# Minibinder changes against mycothiol acetyltransferase

Target, mycothiol acetyltransferase from Actinomycetes: MPIRIVEVAYDDERAQELRRQLNDDLDQRYAPLHAPAESDEVRAARAEALRTRPEEIVQTWLALDEGGAAAGHVILRRLGEEWELKRLVVTPAARRRGVGRALTAAVVDRARTDGAHRVILQTGAAQPESLALYTGAGFRPIPVYEPYAATMAGSLCFALDLD

Starting binder: MDVREIVKKAIEKFELDKIPFFAKFAIFIDPDDGVIVVIFYAQAKNNIDDNGGYFSEEVLKKIKPFLKELEKEIKDMGYDDVDFFIIEKN

All structures and binding effects described here were computed, not measured.

## The third strand and nearby loops

Mutant 1 put serine in place of the binder's Gly53, valine in place of Ile87 and proline in place of Lys89. Relative to the parent, here the starting binder, the predicted association weakened. On the third strand, Ile87 had rested against target Ile5, Ala105 and Ala106, whereas the shorter valine kept only Ile5. Proline gave up the salt bridge to target Asp109, and the binder's loop residues Asp49 and Asn51 lost polar links to target Arg4 and Arg14. Any of these losses could have contributed.

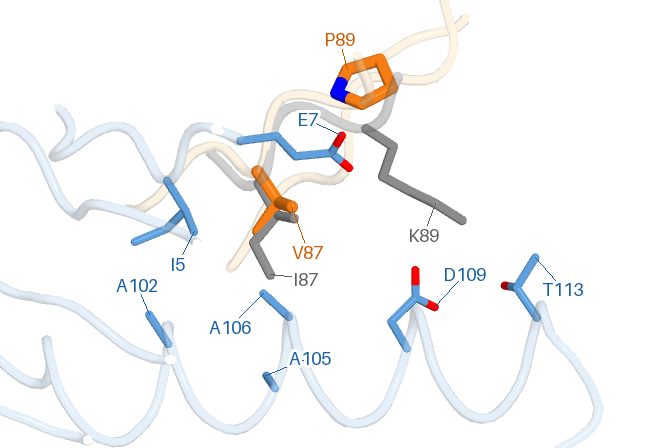
Ile87 to valine and Lys89 to proline near target Ile5 and Asp109, with old side chains gray, new ones orange and target residues blue. These views use one predicted model apiece and draw its polar contacts as dashes; the text counts only contacts that most of the models share.

Mutant 2 had threonine in place of Phe14 and leucine in place of both Gly52 and Phe55. Incorporating them was predicted to boost affinity, and this became the parent. The binder's loop residue Leu55 gained a backbone hydrogen bond to target Arg4, and Asp33 paired with target Arg96, while Thr14 and Leu52 made no lasting contact. No single change could be credited. The Asp49 and Asn51 links vanished again, suggesting that they were dispensable.

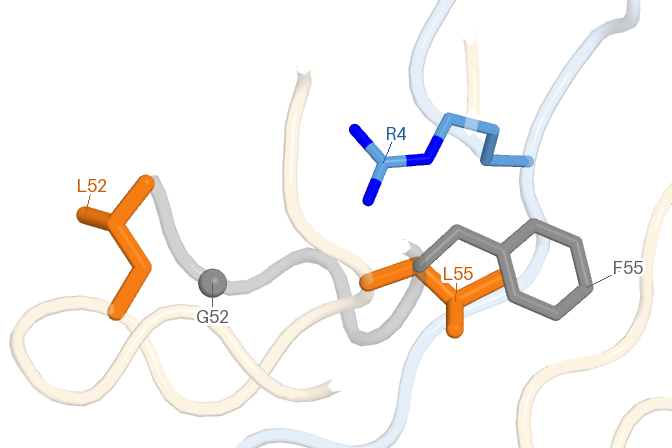
Gly52 and Phe55 to leucine near target Arg4, with the old binder overlaid on the new pose.

Mutant 3 put alanine in place of Leu60, on the binder's second helix. The main finding was a weaker modelled interaction. Leucine had lain against target Arg4, which alanine no longer reached, and binder Glu88 slipped off target Val6. A longer nonpolar side chain probably helped by covering the arginine's hydrocarbon stem.

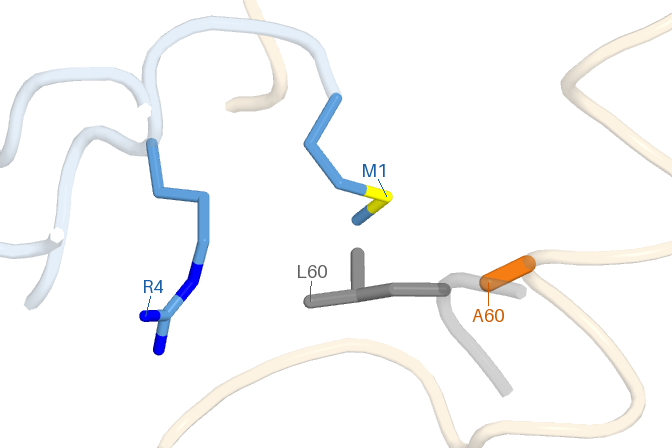
Leu60 to alanine, with target Met1 and Arg4.

## Around target Arg96, Arg97 and Arg101

Mutant 4, with alanine in place of Asp83, was probably a better binder by prediction and became the parent. This third-strand aspartate had formed a salt bridge with target Arg97, which alanine only grazed. The contacts did not explain the gain, although an exposed ion pair may fail to repay the cost of shedding water.

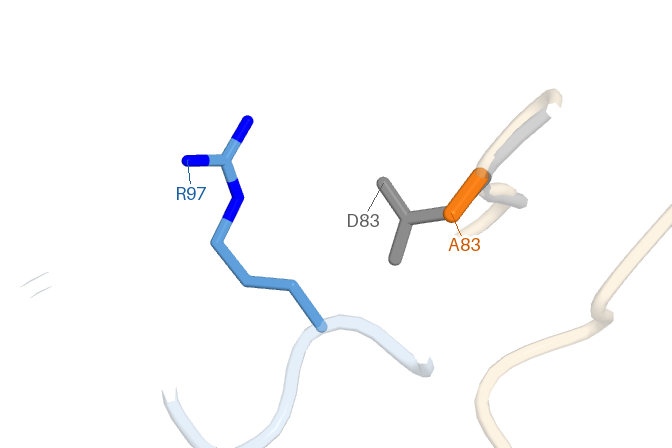
Asp83 to alanine beside target Arg97.

Mutant 5 put tyrosine in place of Phe28, on the binder's first strand. Essentially no effect on affinity was expected. Both rings lay against target Arg101, so the hydroxyl apparently added little, and the parent kept phenylalanine.

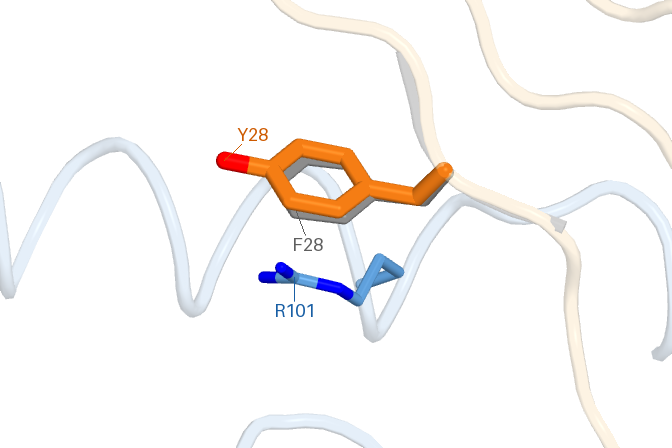
Phe28 to tyrosine beside target Arg101.

In mutant 6, isoleucine in place of Asp33 weakened the computed association relative to the parent. This binder loop position still touched target Arg96 but lost its salt bridge. Nonpolar contact seemed a poor substitute for charge pairing here.

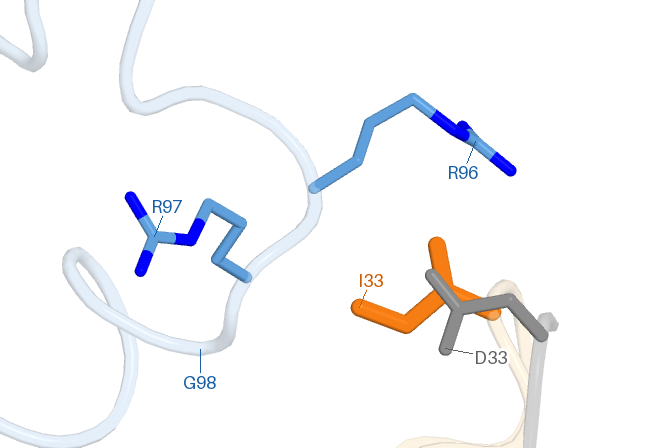
Asp33 to isoleucine, with target Arg96, Arg97 and Gly98.

Mutant 7 combined leucine in place of Val3, tyrosine in place of Phe28 and aspartate in place of Gln43. Incorporating them into the binder was predicted to reduce affinity. Tyr28 still met target Arg101 and had been neutral alone, so suspicion fell on the other two changes. Neither position steadily touched the target, leaving the loss unexplained by contacts.

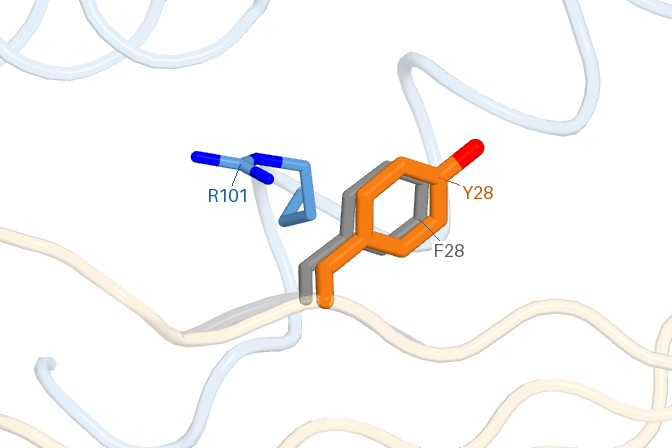
Tyrosine in place of Phe28, with target Arg101.

## The binder's sheet and the target's strand and helix

Mutant 8 put arginine in place of Tyr41, tyrosine in place of Leu67 and tryptophan in place of Glu88. What stood out was a far weaker predicted interaction. On the second strand, Arg41 gained a salt bridge to target Asp109, but binder Lys24 lost its own, perhaps through competition. Trp88 kept the backbone pairing with target Ile5 but forfeited the salt bridge to target Arg4 and the contact with target Val6. Position 67, on the second helix, shifted from target Pro2 to Met1.

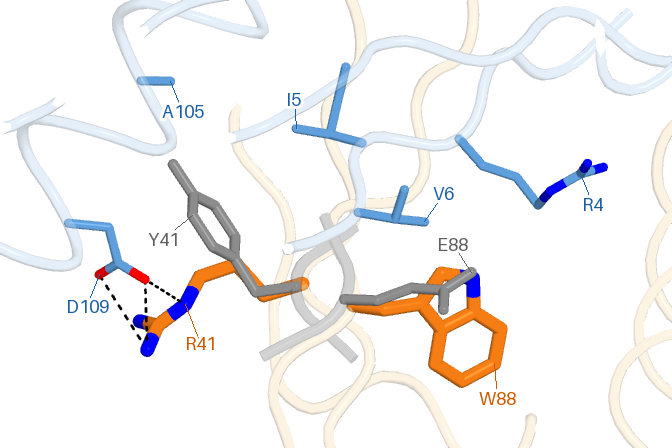
Glu88 to tryptophan and Tyr41 to arginine, with target Arg4, Ile5, Val6 and Asp109.

Mutant 9 had leucine in place of Lys24, glutamate in place of Phe28 and leucine in place of Phe85. The prediction marked it as probably a worse binder. Leu24 could not pair with target Asp109, Leu85 no longer reached target Ile5, and binder Ile87 left target Ala105. A new salt bridge from Glu28 to target Arg101 and fresh packing nearby apparently did not compensate.

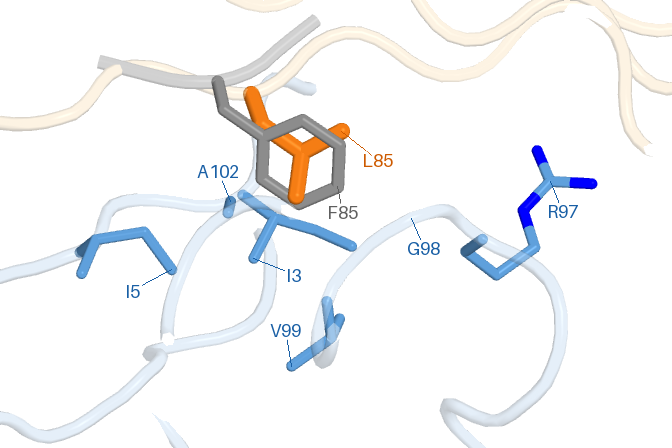
Phe85 to leucine among target Ile3, Ile5, Val99 and Ala102.

Mutant 10 put asparagine in place of Val37, on the binder's second strand. The expected effect on affinity was detrimental. Valine had only brushed target Gly98, and asparagine just skimmed target Arg97 and Gly98, so contacts explained little. Valine's greater preference for strands may have mattered.

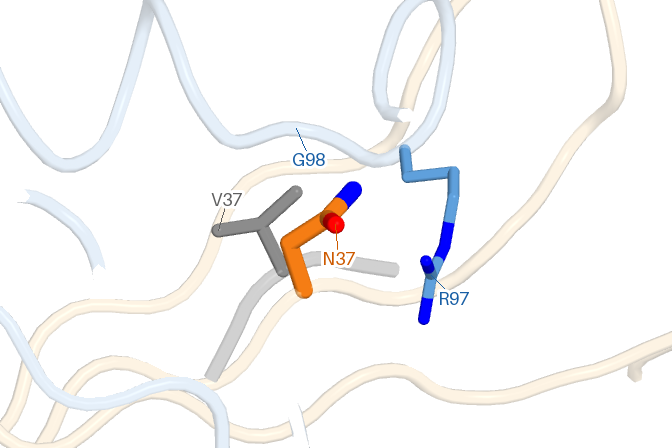
Val37 to asparagine near target Arg97 and Gly98.

Mutant 11 carried glutamine in place of Val35, histidine in place of Tyr41 and tyrosine in place of Ile86. Compared with the parent, its modelled association was much weaker. Gln35 gained hydrogen bonds to the target backbone at Arg96 and Gly98, and His41 stayed against target Asp109. Tyr86 preserved the strand pairing but lost isoleucine's packing against target Pro2, one plausible part of the cost.

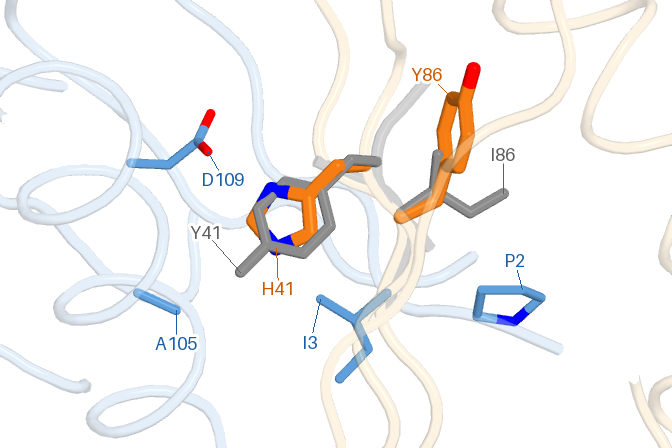
Ile86 to tyrosine and Tyr41 to histidine, with target Pro2, Ile3 and Asp109.

Mutant 12 put phenylalanine in place of Leu60, isoleucine in place of Phe85 and aspartate in place of Glu88. Incorporating these was expected to reduce affinity sharply. Phe60 spread onto target Met1 and Pro2, but binder Phe84 lost its hold on that proline. Ile85 no longer met target Val99, and the shorter Asp88 kept its salt bridge to target Arg4 while leaving target Val6. Poorer packing along the third strand was a likely cause.

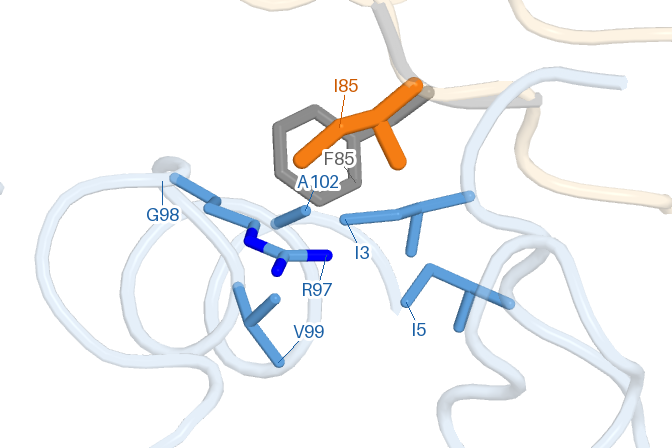
Phe85 to isoleucine among target Ile3, Ile5, Val99 and Ala102.

Mutant 13 had phenylalanine in place of Tyr41, glycine in place of Asn46 and glutamate in place of Lys64. The point to note was a weaker computed interaction. Position 41 still touched target Asp109, position 64 still touched target Met1, and loop position 46 had no stable contact. The contacts gave no clear reason, though the missing hydroxyl, a looser loop or the reversed charge could each have mattered.

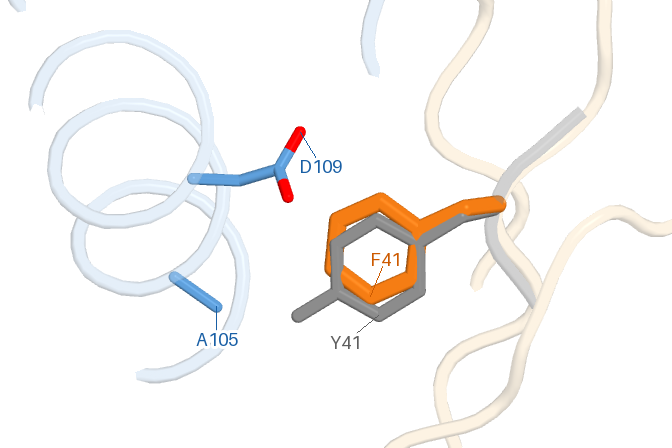
Tyr41 to phenylalanine near target Ala105 and Asp109.

Mutant 14, with tryptophan in place of Phe28, threonine in place of Val37 and phenylalanine in place of Tyr41, was by prediction probably a far worse binder. The larger Trp28 added contacts with target Gly136 and Ala137, and Thr37 formed a hydrogen bond with target Arg101. Phe41 remained against target Asp109. These contacts did not account for the decline, but it was the second poorer mutant to contain Phe41.

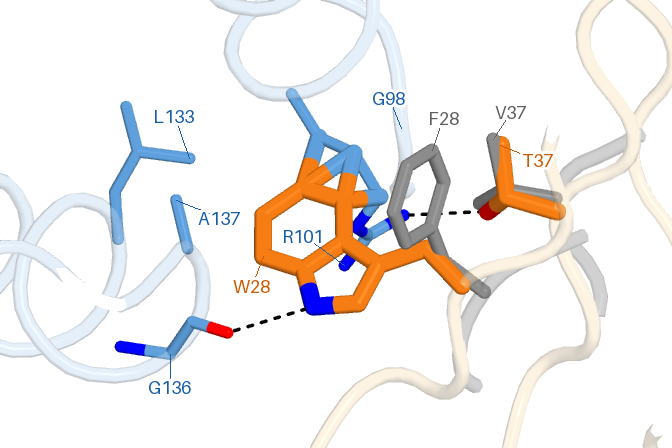
Phe28 to tryptophan and Val37 to threonine, with target Arg101, Gly136 and Ala137.

Mutant 15 put tyrosine in place of Phe28, histidine in place of Tyr41 and methionine in place of Phe85. The predicted effect on affinity was strongly detrimental. Tyr28 and His41 kept their partners, while the flexible Met85 lost target Ile5. Since Tyr28 had been neutral alone, the cost probably lay at position 41, position 85 or both.

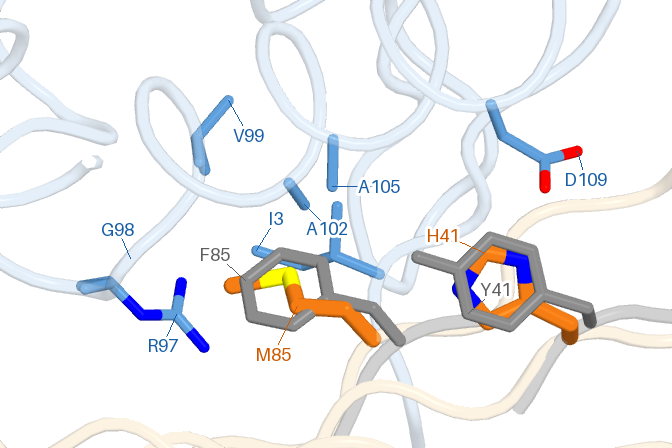
Phe85 to methionine and Tyr41 to histidine, with target Ile3, Val99, Ala102 and Asp109.

Mutant 16 had only leucine in place of Phe85. Relative to the parent, it weakened the predicted association. The ring had spanned target Ile3 and Ile5 on the strand and target Gly98, Val99 and Ala102 around the start of the helix. Leucine lost Ile5, and new packing by binder Val37, Ile39 and Ala83 did not make up the difference. This nonpolar patch seemed to suit a broad aromatic ring.

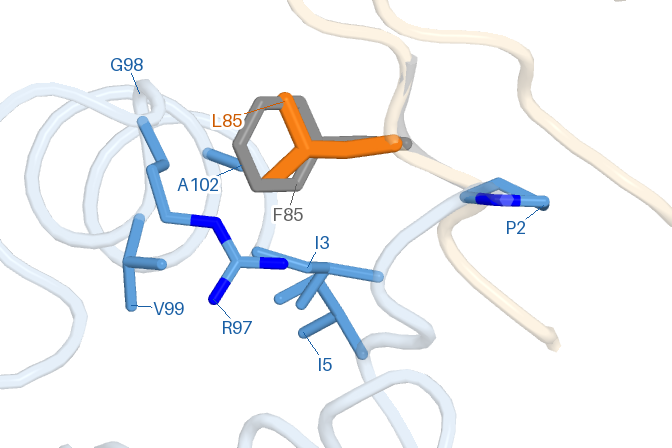
Leucine in place of Phe85, with target Ile3, Ile5, Gly98, Val99 and Ala102.

In mutant 17, incorporating methionine in place of Ile86 was predicted to lower affinity. Backbone hydrogen bonds to target Ile3 and Ile5 survived, but contact with target Pro2 disappeared, as it had with tyrosine. The branched isoleucine probably both fitted the proline and steadied the strand.

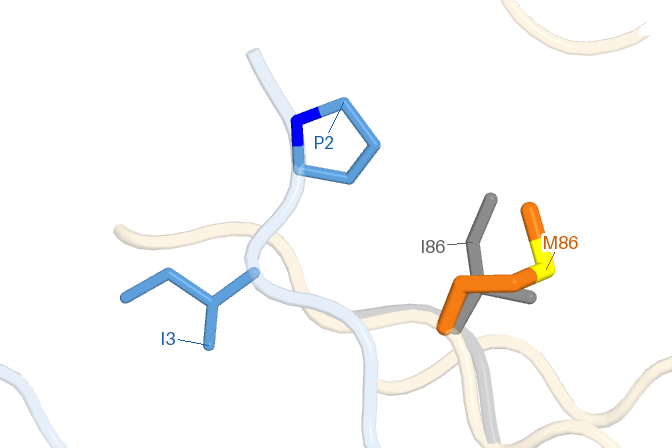
Ile86 to methionine near target Pro2 and Ile3.

## The whole interface

The best design was mutant 4, which carried threonine in place of Phe14, leucine in place of Gly52 and Phe55, and alanine in place of Asp83. It was predicted to bind far better than the starting binder, with a confidently modelled interface.

Its sequence: MDVREIVKKAIEKTELDKIPFFAKFAIFIDPDDGVIVVIFYAQAKNNIDDNLGYLSEEVLKKIKPFLKELEKEIKDMGYDDVAFFIIEKN

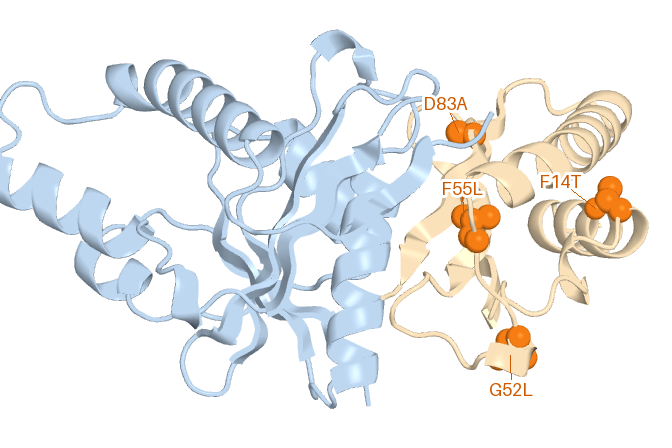
The final complex, with the target pale blue, the binder pale orange and side chains that differ from the start as orange spheres.

The predictions favored a binder strand whose backbone, at Phe84, Ile86 and Glu88, paired with target Ile3 and Ile5. Along it, they favored aromatic Phe85 between the target's strand and helix, branched Ile86 against target Pro2, and alanine over aspartate at position 83. Nearby, nonpolar Leu60 against target Arg4, acidic Asp33 beside target Arg96, and Val37 each outperformed a single replacement.

Evidence from combined changes, and so less certain, favored keeping nonpolar Ile87 against the target helix, acidic Glu88 beside target Arg4, and Tyr41 with the basic Lys24 and Lys89 around target Asp109. The predictions argued against trimming the nonpolar anchors, replacing Tyr41 or disturbing those charge pairs, even when new contacts appeared elsewhere.